# Reading a minibinder's interface with a DUF503 protein

The target is a DUF503 domain-containing protein, and the sequence here may be just one domain of it. The binding site is a largely hydrophobic face of β-strands, bordered by loops and a helix. The binder is a helical miniprotein of 85 residues.

Target sequence: MIGSLVLTLHLPESQSLKAKRQVVSSLTARMRRTFNIAVAEVDSLDSWQLAVIGVTCVSNDGRHAEQMLRKVADWVAEDGGGGEALLTRQDIELIRL

Starting binder: MLVSERTLKVIFTVIATALIENSDENNKKEFEEIKKLLDEDISDKEALSFMKKYLNAASKHFNEDFGELWKLFKKLLDKEEKELQ

A model of the two together, with the target as the first chain:
């Protein structure tokens, strides 16, 4: 199965596209190191203060996939955002083939 | 459709971004062009076709960590095309 997580982030202190991109790039790099996941910014690329990040994983066990994606979202909300990126929405979808 | 177009674009973008990190400049340009096409007003059939074509052409650059994700996503795209028939 494929697990999908979409994270919607607010960056209230970002005052340029360059500033947003630095925050997002740092966050996504840390996510990859911490969770060994596929991650990229997937929408709202021109927004200074809104970032939409996609996370994708593969698993044979839907409970394991959902638990791992919830851990990623919790980490972003509590530690990973660092006060610069605030998690405002998370959407998890599990896709069985 | 079995999943939303947004979900398909999310998965496609994540896979394509990983491929770009390990690929040449021509693949990067092709990916950017396909992203523009997917943002235009095109049919679901055209969007699925573009995603499949890009990922098939770029699959030569997959490492083993992305091989299973690619296989499953291709299977998903094939199922979505059948649903549109």
């Amino acid at each position: 199965m494929i697990g999908s997580l979409v994270l919607t982030l607010h960056l209230p202190e970002s005052q340029s596209l360059k500033a947003k991109r630095q925050v997002v790039s740092s966050l996504t790099a840390r996510m990859r190191r911490t969770f060994n996941i596929a991650v990229a910014e997937v929408d709202s690329l021109d927004s200074w203060q809104l970032a939409v990040i996609g996370v994708t994983c593969v698993s044979n066990d839907g409970r394991h996939a959902e638990q791992m994606l919830r851990k990623v979202a919790d980490w972003v909300a509590e530690d990973g955002g660092g006060g610069e990126a605030l998690l405002t929405r998370q959407d998890i979808e599990l896709i069985r083939l | 459709m079995l999943v939303s177009e947004r979900t398909l674009k999310v998965i496609f973008t994540v896979i394509a971004t990983a491929l770009i990190e390990n690929s040449d400049e021509n693949n990067k340009k092709e990916f950017e062009e396909i992203k523009k096409l997917l943002d235009e007003d095109i049919s679901d059939k055209e969007a699925l076709s573009f995603m499949k074509k890009y990922l098939n052409a770029a699959s030569k650059h997959f490492n083993e960590d992305f091989g299973e994700l690619w296989k499953l996503f291709k299977k998903l795209l094939d199922k979505e095309e059948k649903e549109l028939q």

All structures and effects on binding described here come from computation, not laboratory measurement. Each mutant is built on the best design so far, the incumbent, and compared with it.

## Ile11 to Phe

Ile11, in the binder's first helix, rests on target Thr56. Does Phe here improve on the incumbent?

Prediction: No, binding declines.

The ring reaches target Ile2, Ser4, Thr56 and Ile95, and binder Arg6 gains a salt bridge to target Asp91. However, binder Val10, Val14 and Leu69 each lose a contact, with Val10 gaining target Gly54 instead. The ring's bulk probably disturbs its neighbors' fit.

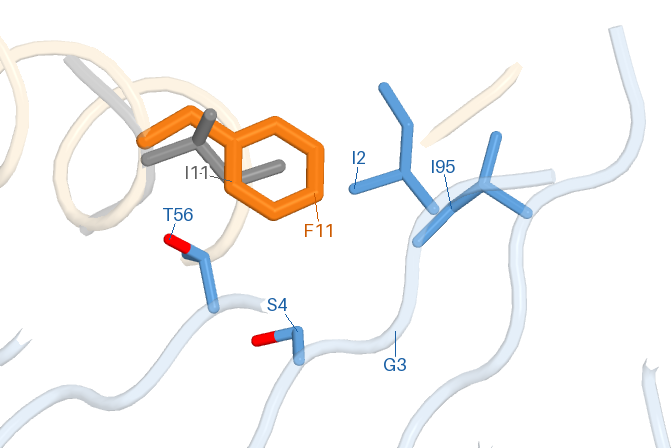
Ile11 to Phe near target Ile2, Ser4, Thr56 and Ile95, with the old side chain gray, the new one orange and target residues blue. The close-ups each come from a single predicted structure, whose polar contacts are dashed; a bond that most other predictions lack is treated as absent in the text.

## Thr13 to Ile and Val14 to Thr

In the same helix, Thr13 touches target Val42, while Val14 lies against target Ala38, Gly54 and Thr56. Where does this double mutant land relative to the incumbent?

Prediction: Above it, and both mutations carry forward.

Ile13 offers Val42 a more hydrophobic partner. Thr14 keeps Ala38 and Gly54, adds target Val39 and hydrogen-bonds to Thr56. Either mutation could be responsible, since neither is tried alone.

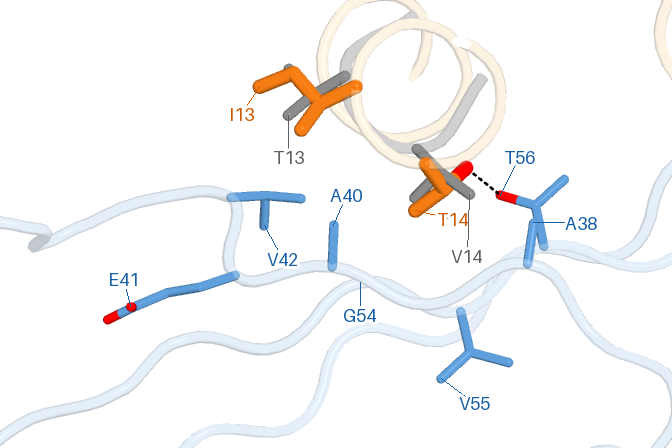
Thr13 to Ile and Val14 to Thr near target Ala38, Val42, Gly54 and Thr56.

## Glu68 to Asp

Glu68, in the binder's fourth helix, leans on target Val58. Is Asp good or bad for binding?

Prediction: Neither, so Glu stays.

The shorter side chain keeps its charge but makes no lasting target contact, suggesting that touching Val58 from here matters little.

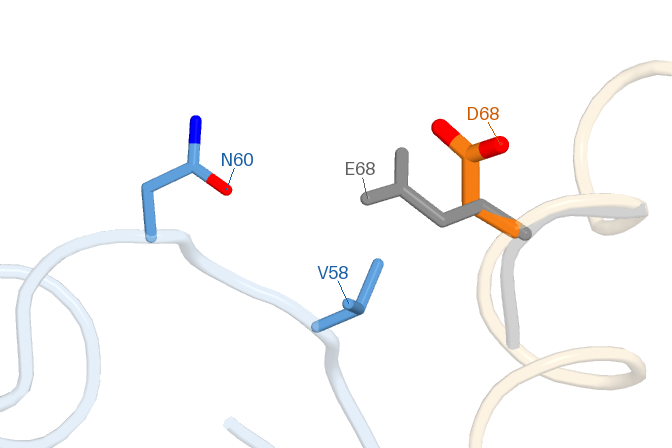
Glu68 to Asp near target Val58 and Asn60.

## Ile11 to His and Leu76 to Ile

Binder Ile11 now meets target Ile2 and Thr56, and Leu76, in the fourth helix, meets target Ile95 and Leu97. Does this pair of mutations improve binding?

Prediction: No, binding declines sharply.

The binder cannot be placed reliably, so its new contacts are unknown. A polar ring may suit this hydrophobic patch poorly, and β-branched Ile may fit worse than Leu, but their effects cannot be separated.

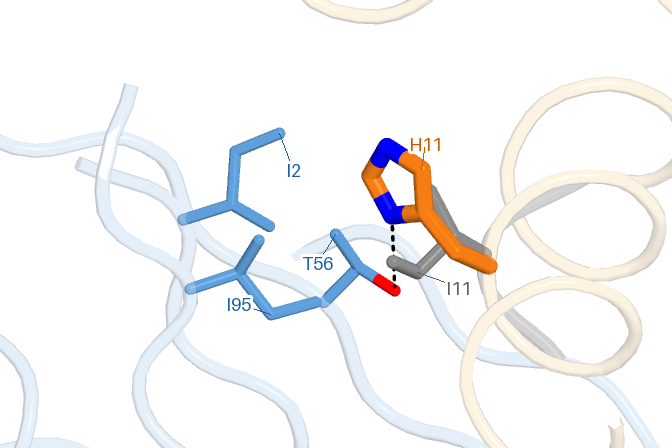
Ile11 to His near target Ile2, Thr56 and Ile95.

## Lys9 to Asn

Lys9, in the binder's first helix, has no consistent target contact. Where does the Asn mutant land?

Prediction: On par with the incumbent, which stays.

Asn makes no lasting contact either, so this positive charge appears dispensable.

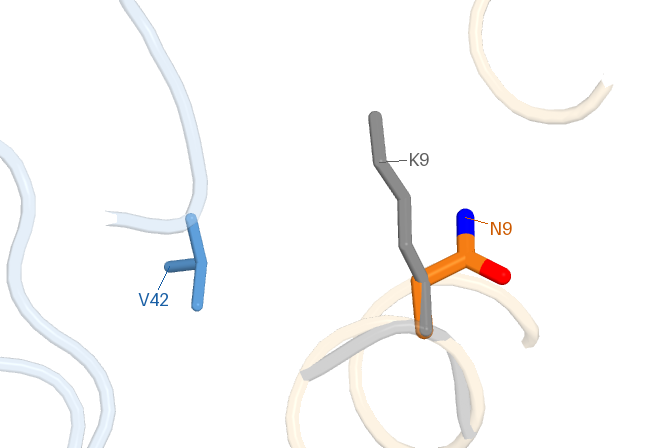
Lys9 to Asn near target Val42.

## Glu5 to Met

Glu5, early in that helix, also has no regular partner on the target. Is Met good or bad for binding?

Prediction: Good, and this mutant becomes the incumbent.

Met5 stays clear of the target too, so contacts do not explain the gain. Removing a charge or altering the binder's own packing might contribute.

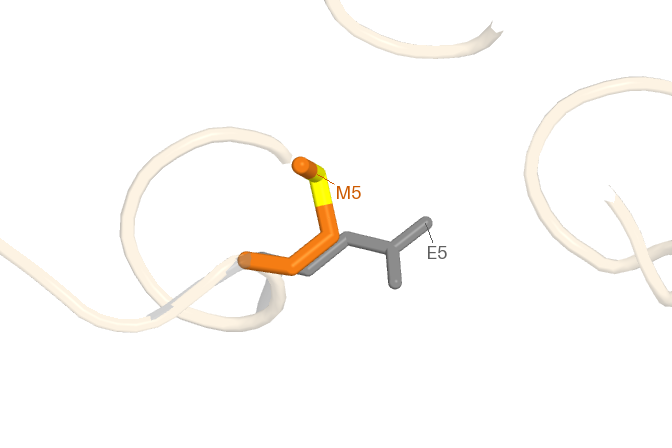
Glu5 to Met, with no target residue close enough to draw.

## Ile15 to Leu

Ile15, in the binder's first helix, makes no stable contact with the target. Does Leu improve on the incumbent?

Prediction: Yes, binding improves, and Leu15 is kept.

Leu15 only grazes target Ala38. Leucine favors helices more than isoleucine does, so it may help by steadying the helix that carries the neighboring contacts.

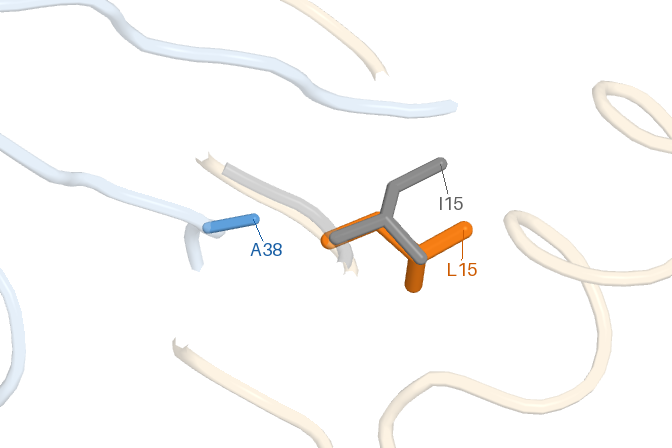
Ile15 to Leu near target Ala38.

## Val10 to Leu

Binder Val10 nestles against target Val6 and Val42. Where does the Leu mutant land?

Prediction: Far below the incumbent.

Leu10 retains only Val42. Binder Thr7 stops packing against target Glu93, and binder Ile11 loses target Ile2 and Thr56. The longer side chain probably props the first helix away from the strands.

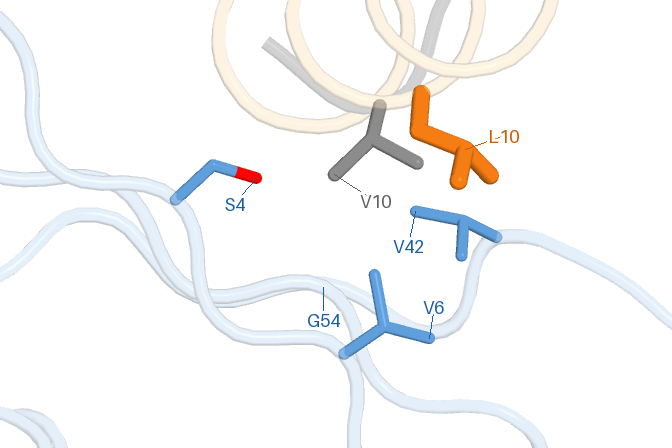
Val10 to Leu near target Ser4, Val6, Val42 and Gly54.

## Leu72 to Gly

Leu72, in the binder's fourth helix, sits among target Ile2, Val58 and Leu97. Is Gly good or bad for binding?

Prediction: Bad.

Gly72 merely brushes Ile2 and Leu97, while binder Glu68 loses Val58 and binder Leu76 loses Leu97. Glycine likely leaves a hydrophobic gap and loosens the helix.

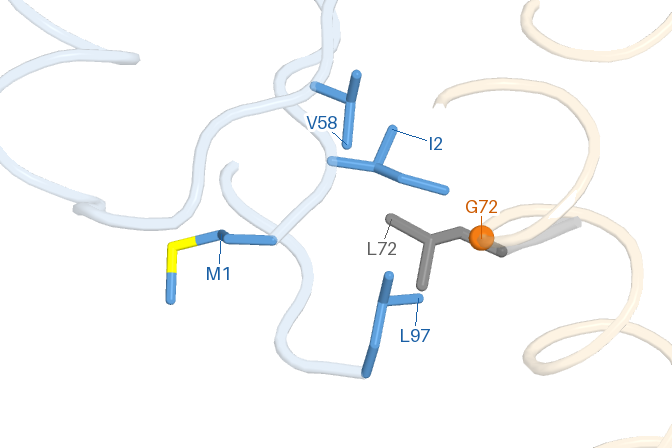
Leu72 to Gly near target Met1, Ile2, Val58 and Leu97.

## Glu64 to Asp

Glu64 lies in a binder loop, without a persistent target contact. Does Asp improve binding?

Prediction: No, binding is on a par, and Glu remains.

Asp64 likewise finds no partner, as might be expected of a conservative change away from the interface.

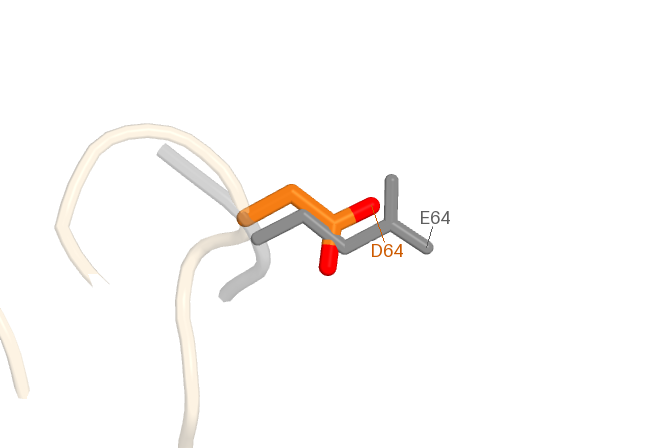
Glu64 to Asp, with no target residue near enough to show.

## Met51 to Ala and Leu72 to Gly

Met51, in the binder's third helix, has no sustained target contact, whereas Leu72 touches target Ile2, Val58 and Leu97. Where does this double mutant land?

Prediction: Far below the incumbent.

Ala51 gains no contact, and the interface losses match those of Gly72 alone. The larger drop therefore points to Met51, which may support the binder's own fold.

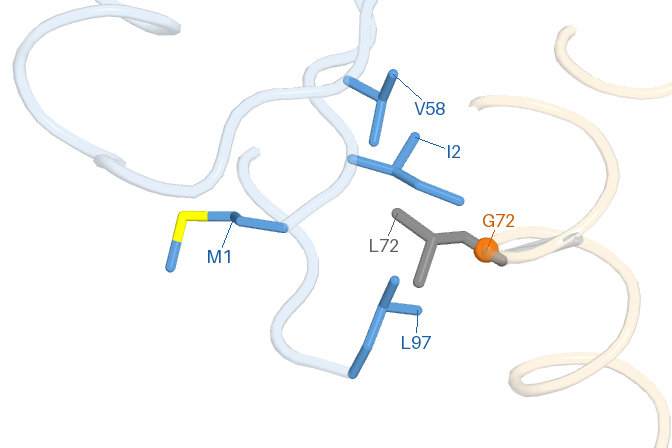
Leu72 to Gly, from the double mutant, near target Met1, Ile2, Val58 and Leu97.

## Ala18 to Val

Ala18, in the binder's first helix, just reaches target Ala38. Is Val good or bad for binding?

Prediction: Neither, so Ala stays.

Val18 sits more firmly against Ala38. There seems to be room for extra bulk here, but little reward.

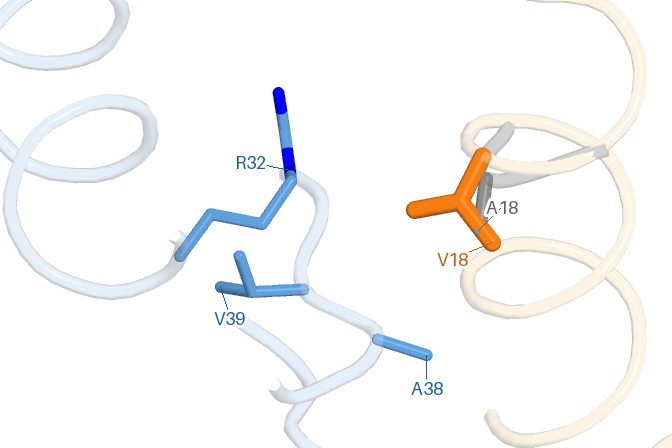
Ala18 to Val near target Arg32, Ala38 and Val39.

## Glu68 to Lys

Binder Glu68 still rests against target Val58. Does Lys improve on the incumbent?

Prediction: No, binding declines.

Lys68 hardly reaches Val58, although binder Glu21 gains a salt bridge to target Arg32 and binder Leu72 picks up target Met1. Asp gave up Val58 at no apparent cost, so charge reversal is the likelier cause, though the contacts do not show how.

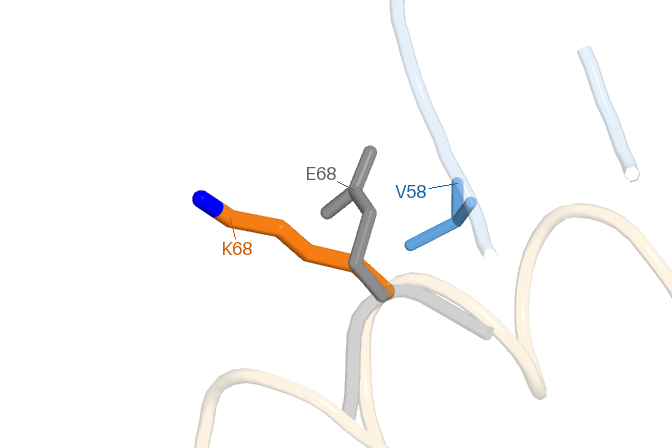
Glu68 to Lys near target Val58.

## Leu76 to Val

Binder Leu76 covers target Ile95 and Leu97. Where does the Val mutant land?

Prediction: Below the incumbent.

Val76 keeps both partners, but binder Glu68 and Leu69 lose target Val58. A shorter, β-branched side chain may shift the fourth helix, and such branching could also have hurt the earlier mutant containing Ile76.

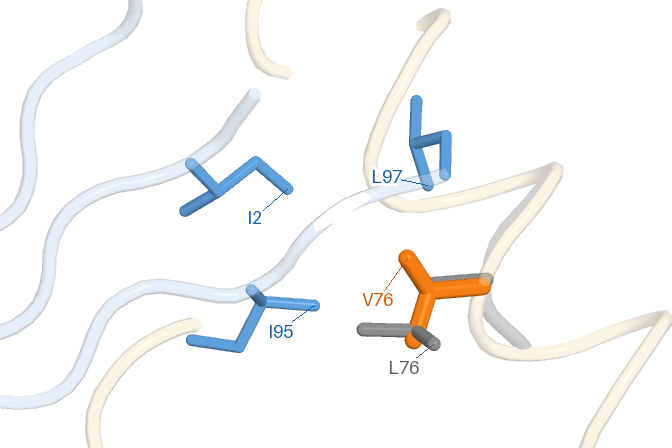
Leu76 to Val near target Ile2, Ile95 and Leu97.

## Phe66 to Tyr

Phe66, in the loop before the binder's fourth helix, lies against target Ile37 and Ala38. Is Tyr good or bad for binding?

Prediction: Neither, and Phe is retained.

Tyr66 keeps Ala38 but loses Ile37. This edge of the site seems to accept either aromatic ring.

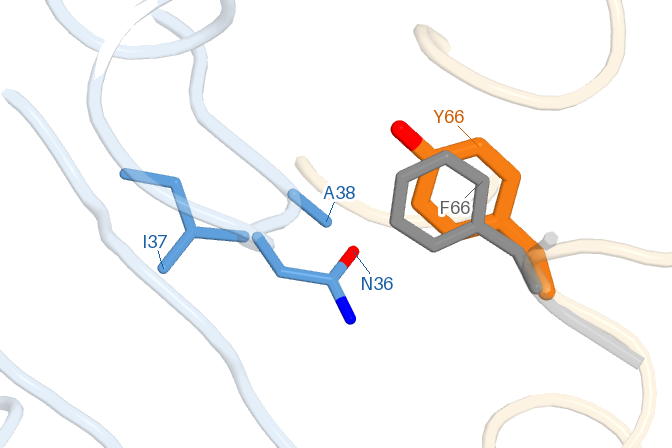
Phe66 to Tyr near target Asn36, Ile37 and Ala38.

## Leu69 to Pro

Leu69, in the binder's fourth helix, spans target Ile2, Thr56 and Val58. Does Pro improve binding?

Prediction: No, binding declines.

Pro69 holds only Val58. Binder Leu15 gains Thr56, but binder Ile11 loses it, and binder Phe66 leaves target Ile37 and Ala38. Proline has less reach and no backbone NH, so it probably disturbs both the packing and the helix.

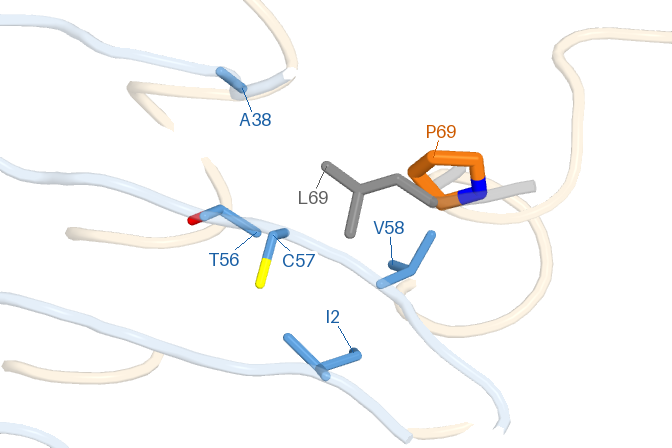
Leu69 to Pro near target Ile2, Thr56 and Val58.

## What this target wants from a binder

The best design carries Glu5 to Met, Thr13 to Ile, Val14 to Thr and Ile15 to Leu. It is predicted to bind far better than the start, with a confidently modelled interface.

Final binder: MLVSMRTLKVIFITLATALIENSDENNKKEFEEIKKLLDEDISDKEALSFMKKYLNAASKHFNEDFGELWKLFKKLLDKEEKELQ

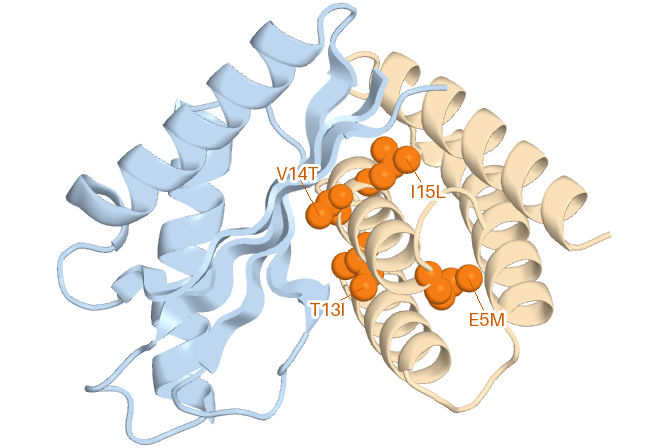
The final complex, with the target pale blue, the binder pale orange and side chains that differ from the start as orange spheres.

The predictions favor two helices laid closely against the target's strands. On the binder's first helix, they favor compact Val10 against target Val6 and Val42, and aliphatic Ile11 against target Ile2 and Thr56. Ile13 and Thr14 are favored as a pair, providing hydrophobic contact with Val42 and a hydrogen bond to Thr56. Met5 and Leu15 also help, perhaps indirectly. Binder Val3, Thr7 and Thr17 touch target Ile95, Glu93 and Ala40, respectively, but are never varied.

On the fourth helix, the predictions favor leucines at 69, 72 and 76, covering the patch of target Ile2, Val58, Ile95 and Leu97. Binder position 66 accepts Phe or Tyr, and 68 accepts either acidic residue.

The changes to avoid, by these predictions, are extra bulk at binder positions 10 and 11, a positive charge at 68, smaller or helix-breaking replacements for the three leucines, and probably trimming Met51. An added contact counts for little if it unsettles those around it.